An arginine on a beta strand stands out in this site, offering its positive charge amid glutamines and other charged side chains. It belongs to the target, an Activator of Hsp90 ATPase homologue 1/2-like C-terminal domain-containing protein from Micrococcales.

Target sequence: MTLPNEIAEADAKPTDSIQVVQHVPRPIGEVWERLTQREGIEAFLGEGAMLGGKGDSWHAADGTYGVTRSYHPEQQVRVSWHADAEAPKTMVDLQMEPEGEGTLLTLRHEQLTDEMDRDDLSRRWDAAMHRLTQI

The binder is a 68-residue minibinder that meets the target with two helices.

Starting sequence: SETQKLLREAQKFYKWTMKEFKKYKRMLRDGIGDPADVRFILELDREDLEDFERMIKRYKKELAEMAQ

In silico complex, binder last:
């Protein structure tokens, strides 16, 4: 016997976030060091992006921008993210941990609005994570 | 589980952010630093704490549903 009025919410998929993962065949200290250099920041956030300290804004050439929220060496970089000057704030959280002799990158993009194309954003972040394996 | 890992990570970041938030609150109280800059950082920390709290609630709810 089913209680139908409470079950519909249990079937709802998370609609305000996406997650992508990527293995990098390098030790975590090396991955962190490369990520925090200009080439790594641009691979992550796009050309022109510069990651400053907490509270500093960053802007990529494609019109995306945000604010550095936090970073913890070999663990996490967190930024706010806007698709363009008119877009609402979202949050991007890139985490890393050891995986075998390499590193597992996990990116979560949260607070997505209904207007944002999850497949397009997933492709964007998959490409960014792939670029991080190349540097 | 993946959700348990996400919960532990959110709790860890919540604690780190709360520690920073308390530090900056003390700085504002004691007149240390530029007050406009300190208040701006406090605003960012407050937003992050709210975000992490929502994530923690979401993951705890998911774990409770998995246990049923």
């Amino acid at each position: 016997m089913t209680l139908p009025n409470e079950i519909a919410e249990a079937d709802a998929k998370p609609t305000d976030s996406i997650q992508v993962v990527q293995h990098v065949p390098r030790p975590i200290g090396e991955v962190w060091e490369r990520l925090t250099q200009r080439e790594g920041i641009e691979a992550f956030l796009g050309e022109g992006a510069m990651l400053g300290g907490k509270g500093d804004s960053w802007h990529a050439a494609d019109g995306t921008y945000g604010v550095t929220r936090s970073y913890h060496p070999e663990q996490q970089v967190r930024v706010s993210w806007h698709a363009d000057a008119e877009a609402p704030k979202t949050m991007v959280d890139l985490q890393m941990e050891p995986e075998g002799e390499g590193t597992l990158l996990t990116l979560r993009h949260e607070q997505l609005t209904d207007e944002m194309d999850r497949d397009d954003l997933s492709r964007r972040w998959d490409a960014a994570m792939h670029r991080l394996t190349q540097i | 589980s993946e959700t348990q890992k996400l919960l532990r990570e959110a709790q860890k970041f919540y604690k780190w952010t709360m520690k920073e938030f308390k530090k900056y609150k003390r700085m504002l109280r004691d007149g240390i630093g530029d007050p406009a800059d300190v208040r701006f950082i406090l605003e960012l920390d407050r937003e992050d704490l709210e975000d992490f709290e929502r994530m923690i609630k979401r993951y705890k709810k998911e774990l409770a549903e998995m246990a049923q």

All structures and outcomes here are computed, so statements about binding reflect predicted interface quality, untested by experiment. Each design is built from and compared with the incumbent, the best design so far.

## Design 1: E47D/F52L

On binder helix 2, E47 forms salt bridges with target R69 and K89, while F52 rests against target R78. Would E47D/F52L bind better or worse than the starting design?

Prediction: Worse, so the start remains the incumbent. The variant cannot be placed reliably on the target. A shorter acid and a lost ring could each contribute, but there are no contacts to judge by.

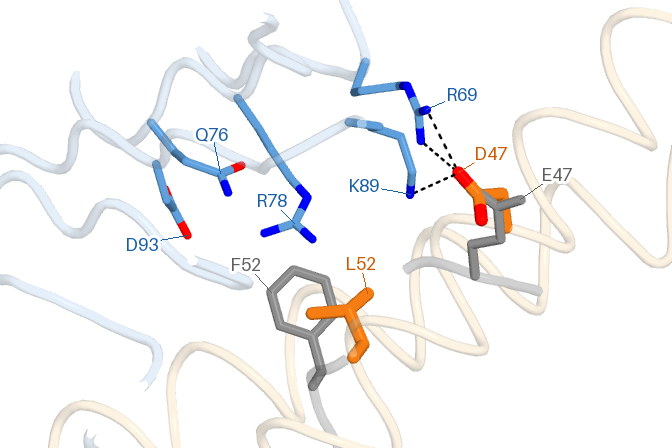
E47D/F52L near target R69, R78 and K89, with old side chains gray, new ones orange and target residues blue. Only one of the repeated predictions is pictured each time, with dashes for its possible hydrogen bonds; the text follows the consensus of the predictions, so the two can differ.

## Design 2: W16L

W16, on binder helix 1, lies against target H72 and Q75. Should W16L be avoided?

Prediction: Not necessarily; it is neutral, and the incumbent stays. Leucine still meets H72, and binder F13 now touches both target residues, which may make up for the smaller side chain.

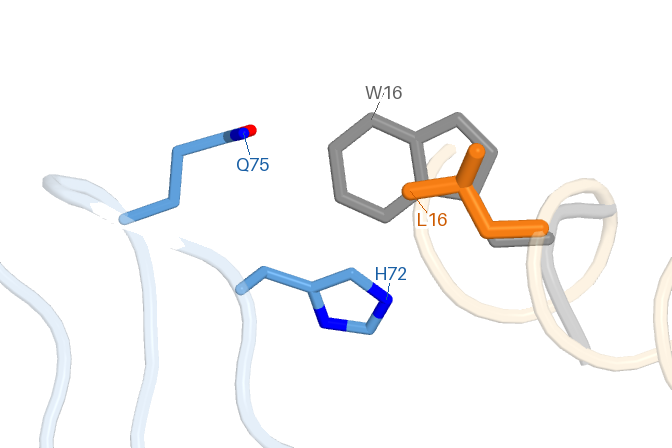
W16L with target H72 and Q75.

## Design 3: M55K

M55, on binder helix 2, only grazes target E110. Would you keep M55K or drop it?

Prediction: Keep it; modelled binding improves greatly, making this the incumbent. The binder shifts, and K55 forms a salt bridge with E110. A positive charge probably suits this acidic neighbor better than uncharged methionine does.

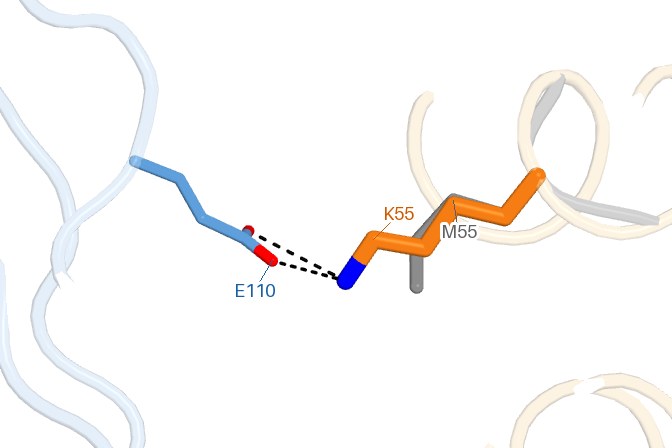
M55K with target E110, the old binder laid onto the new pose.

## Design 4: F13Y

F13, on binder helix 1, sits against target Q76 and Q95. Would you expect F13Y to help the binder engage?

Prediction: No, it should hinder engagement severely, and F13 stays. In an altered pose, tyrosine contacts target S57 and Y65 and hydrogen-bonds to target H59, while binder D48 loses its salt bridge to target K54. The added hydroxyl may fit poorly at the original spot.

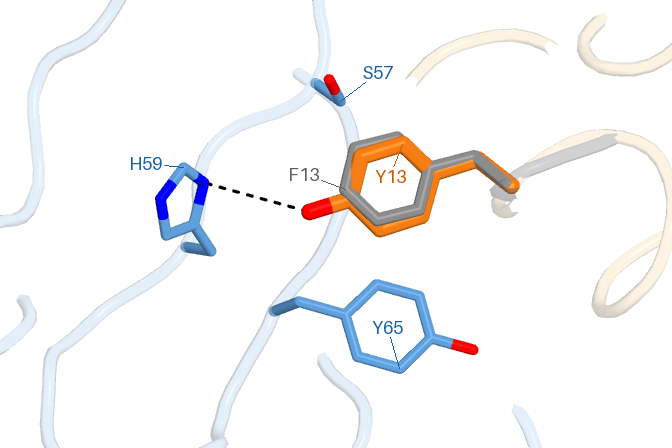
F13Y with target S57, H59 and Y65, the old binder laid onto the new pose.

## Design 5: E20D

E20, on binder helix 1, touches target K54 and pairs with its charge. Which way does affinity move with E20D?

Prediction: Upward, and E20D joins the incumbent. Aspartate keeps the same contacts as the pose shifts. Binder K12 and D48 lose their bonds to target Q75 and K54, respectively, and binder E9 nears the like charge of target D93. These changes do not explain the gain.

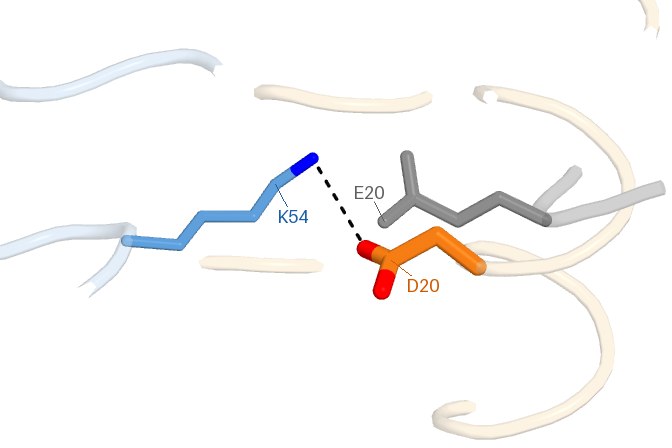
E20D with target K54.

## Design 6: L44V

L44, on binder helix 2, leans on target R69. Would L44V bind better or worse than the incumbent?

Prediction: Far worse, so L44 stays. Valine still touches R69 and makes a backbone hydrogen bond to it, so the contacts offer little explanation. One possibility is that valine, which branches next to the backbone, sits poorly in this helix.

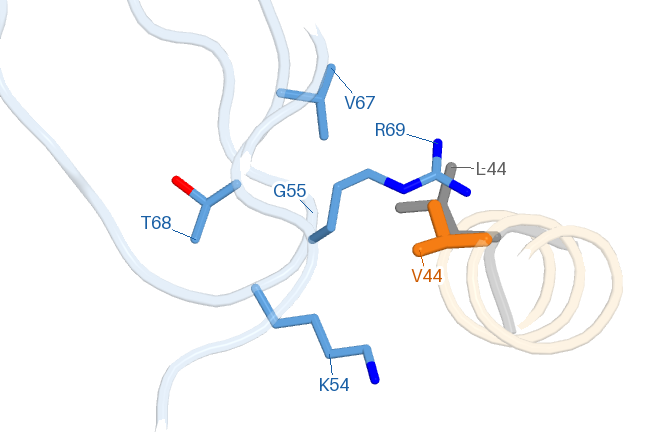
L44V with target V67, T68 and R69.

## Design 7: D45W/F52E

On binder helix 2, D45 forms a salt bridge with target K54, and F52 contacts target R78. Should D45W/F52E be avoided?

Prediction: Yes, computed binding drops sharply, and neither substitution is kept. In a shifted pose, W45 merely rests on K54, while E52 pairs with R78. That new salt bridge apparently cannot offset losing the old one and the aromatic ring, though their separate costs are unknown.

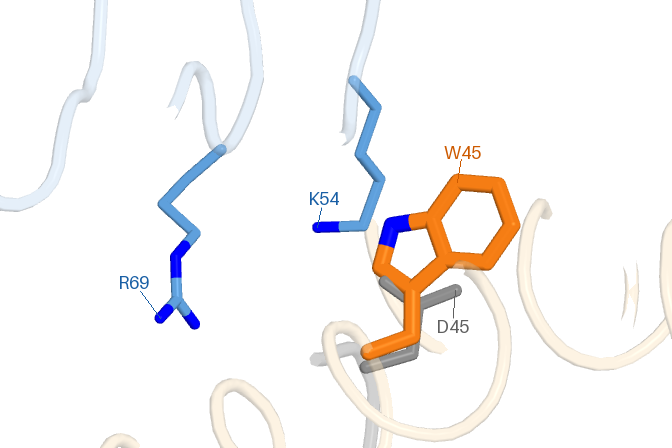
D45W with target K54 and R69.

## Design 8: D37K/F52Y

On binder helix 2, D37 has no lasting target partner, and F52 lies against target R78. Would you keep D37K/F52Y or drop it?

Prediction: Keep it; modelled binding improves, and both substitutions carry forward. The pose adjusts, with K37 forming a salt bridge to target D56 and Y52 a hydrogen bond to target Q76. The matched charge, the ring's new hydroxyl, or both could be responsible.

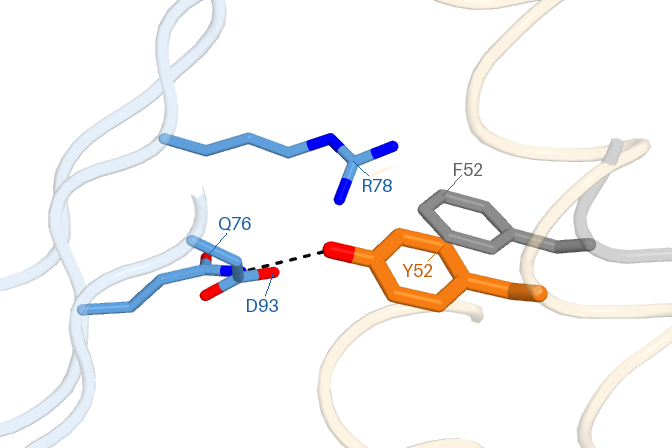
F52Y with target Q76, R78 and D93.

## Design 9: E9A/W16L

On binder helix 1, E9 brushes target Q95, and W16 contacts target H72 and Q75. Would you expect E9A/W16L to help?

Prediction: Yes, it should help, and it becomes the incumbent. A9 still brushes Q95 and L16 keeps H72, to which binder D20 now hydrogen-bonds. W16L alone is neutral in Design 2, hinting that removing the acid matters, but the background has changed since then.

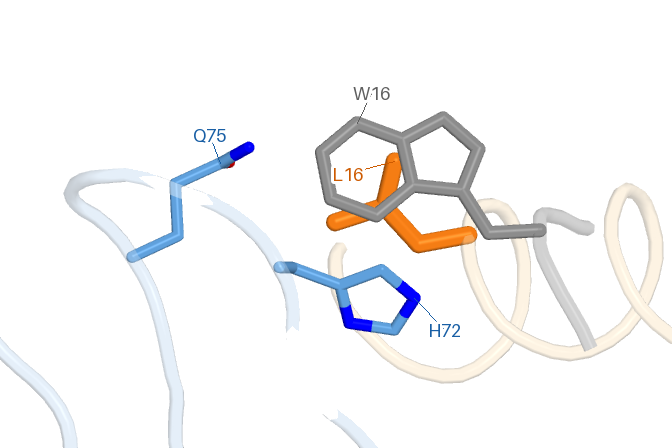
W16L beside target H72 and Q75.

## Design 10: K19A

K19, on binder helix 1, makes no consistent contact with the target. Which way does affinity move with K19A?

Prediction: Nowhere; it stays about level, and the incumbent holds. Alanine finds no partner either, suggesting that this position contributes little to the interface.

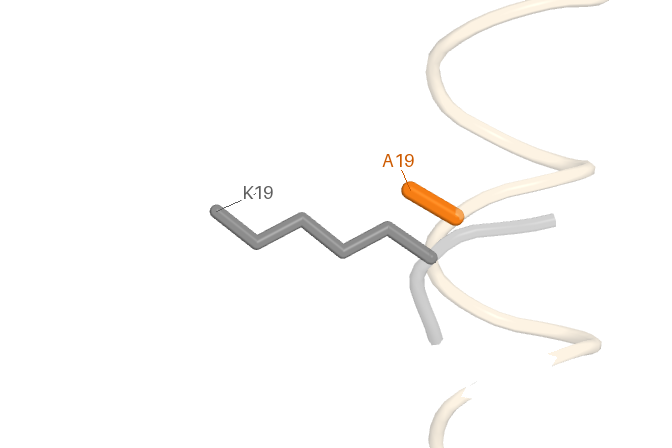
K19A, with no target residue close enough to draw.

## Design 11: R54I

R54, on binder helix 2, lightly touches A10 in a target loop. Would R54I bind better or worse than the incumbent?

Prediction: Neither; about the same, so R54 stays. Isoleucine has no stable contact, while binder L6 settles against target R108. The arginine's glancing touch seems dispensable.

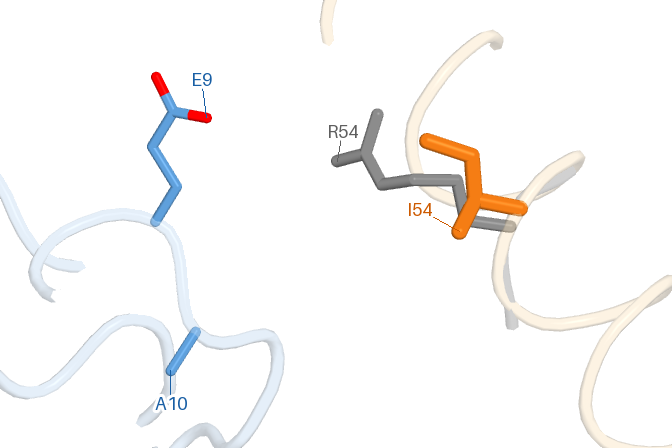
R54I with target E9 and A10.

## Design 12: L44A/D51N

On binder helix 2, L44 contacts target R69 and makes a backbone hydrogen bond to it. Binder D51 pairs with target R78, close to the like charge of target E110. Should L44A/D51N be avoided?

Prediction: Yes, expected binding drops, and the incumbent stands. The pose moves, A44 touches R69 without the hydrogen bond, and N51 has no steady partner. Either the smaller side chain or the missing charge could account for the loss.

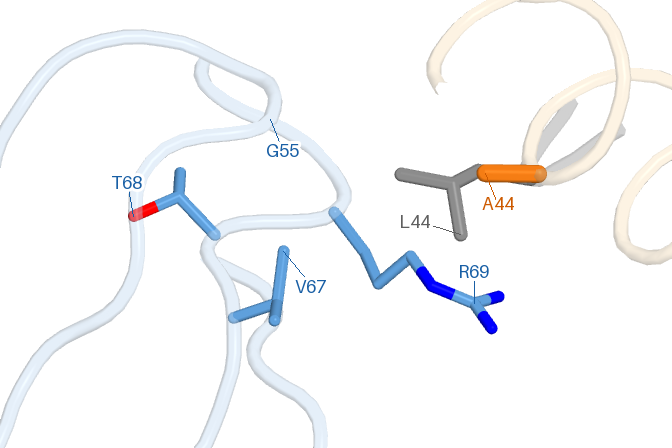
L44A with target G55, V67, T68 and R69.

## Design 13: Y24S/L44N

Y24, on binder helix 1, skims target K54, while binder L44 holds target R69 through packing and a backbone hydrogen bond. Would you keep Y24S/L44N or drop it?

Prediction: Either way; modelled binding hardly shifts, and the incumbent is retained. S24 falls out of contact, but N44 preserves leucine's interactions and adds a hydrogen bond to R69. A polar side chain of similar size therefore seems acceptable here.

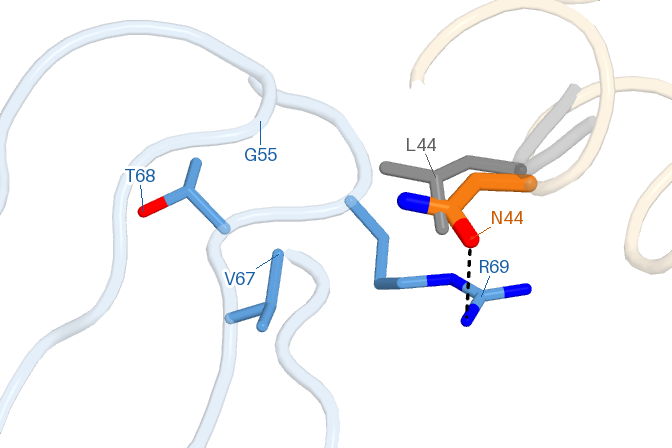
L44N with target G55, V67, T68 and R69.

## Design 14: V38I

V38, on binder helix 2, has no regular partner on the target. Would you expect V38I to help?

Prediction: No, engagement seems unaffected, and V38 stays. Isoleucine also makes no lasting contact, so its extra carbon presumably adds nothing to the interface.

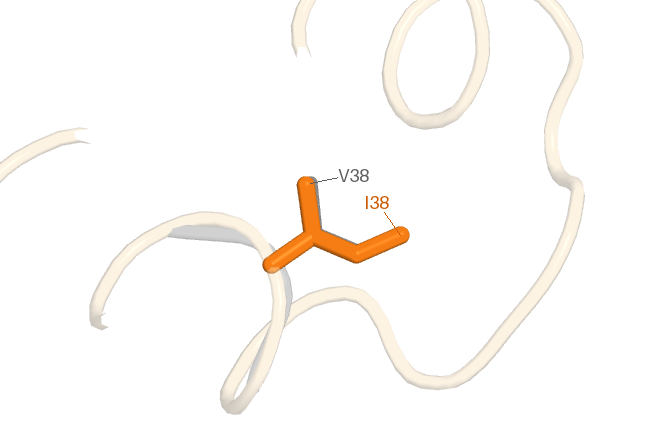
V38I, with no target residue near enough to draw.

## Design 15: D48G

D48, on binder helix 2, forms salt bridges with target R69 and R78 and presses against the latter. Which way does affinity move with D48G?

Prediction: Downward, so D48 stays. Glycine scarcely reaches R78. Binder D51 also loses its salt bridge to R78, and binder L44 its backbone hydrogen bond to R69. The aspartate may position both arginines for its neighbors, and glycine may also loosen the helix.

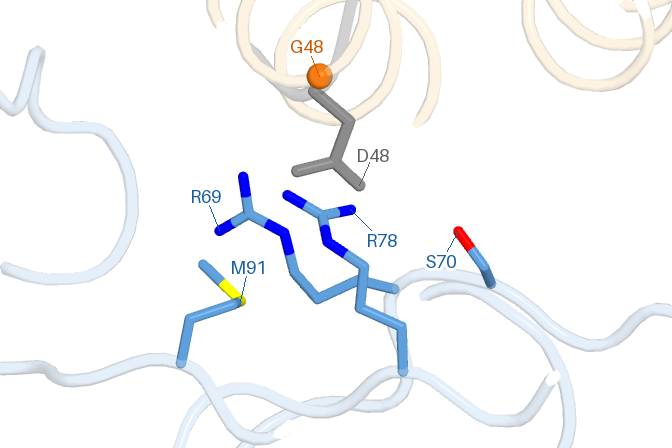
D48G with target R69, S70, R78 and M91.

## Design 16: Y52S

Y52, on binder helix 2, hydrogen-bonds to target Q76. Would Y52S bind better or worse than the incumbent?

Prediction: Far worse, and Y52 stays. Serine makes no steady contact, and binder F13 leaves target Q75 and Q95 for target R78. A hydroxyl alone seems insufficient without the ring's reach and bulk.

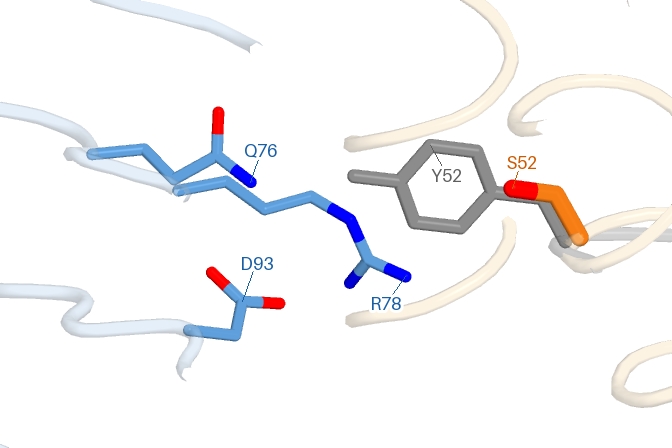
Y52S with target Q76, R78 and D93.

## Design 17: K5L/R54H

K5, on binder helix 1, has no persistent contact in the incumbent, and R54 on helix 2 just grazes target A10. Should K5L/R54H be avoided?

Prediction: Not necessarily; it is neutral, though not carried forward. Neither new side chain engages the target steadily, consistent with both positions being peripheral.

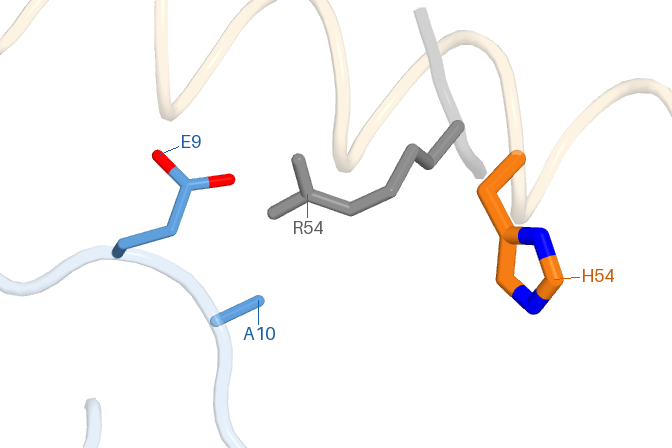
R54H with target E9 and A10.

## Design 18: F13R/Y52M

Binder F13 nestles against target Q75, Q76 and Q95, and binder Y52 hydrogen-bonds to the same Q76. Would you keep F13R/Y52M or drop it?

Prediction: Drop it; computed binding suffers. In a changed pose, R13 forms salt bridges with target D93 and E110 but approaches the positive target R78 and R108. M52 lies against R78, which loses its salt bridge to binder D51. Repulsion and lost glutamine contacts may outweigh the new pairings, though neither substitution is isolated.

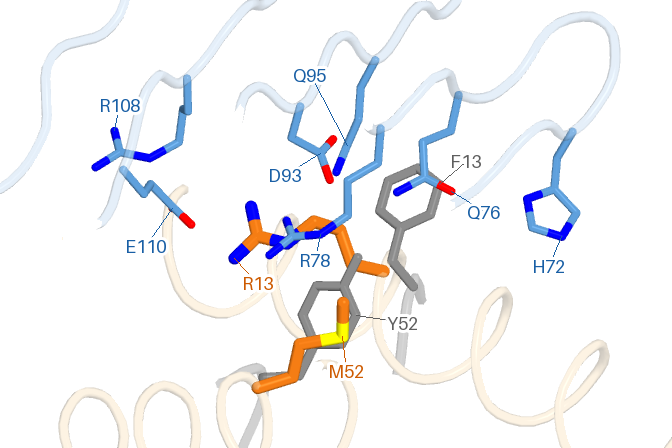
F13R/Y52M with target Q76, R78, D93, Q95, R108 and E110.

## What this target wants

The best overall is Design 9, which carries E9A/W16L/E20D/D37K/F52Y/M55K. It ranks far above the start, and its interface is predicted with confidence.

Final sequence: SETQKLLRAAQKFYKLTMKDFKKYKRMLRDGIGDPAKVRFILELDREDLEDYERKIKRYKKELAEMAQ

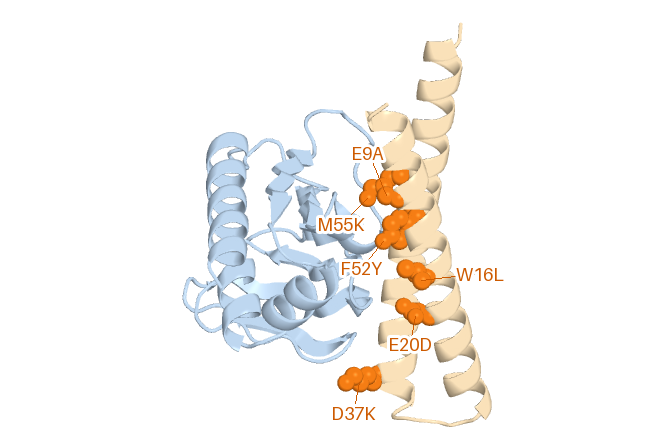
The whole final complex, with the target pale blue, the binder pale orange and side chains that differ from the start as orange spheres.

The predictions favor a run of acids on binder helix 2 facing the target's basic residues: D45 for target K54, E47 for target R69 and K89, D48 for target R69 and R78, and D51 for target R78. Of these, only D48 is tested alone. Lysines flank the run, with binder K55 meeting target E110 for a large predicted gain, and binder K37 meeting target D56 as part of a favorable pair of substitutions.

Against the target's glutamines, the models prefer aromatic rings: phenylalanine at binder position 13 and tyrosine at 52. Binder position 20 favors aspartate over glutamate beside target K54, and leucine suffices at 16 against target H72. Leucine suits binder position 44 beside target R69, where asparagine also appears tolerated. The substitutions tried at binder positions 5, 19, 24, 38 and 54 make little difference.

In the binder, the predictions argue against tyrosine at 13, valine at 44, glycine at 48 and serine at 52. With less certainty, because the substitutions come in pairs, they also disfavor arginine at 13, other nonaromatic residues at 52, and shortening or removing the remaining acids of the run.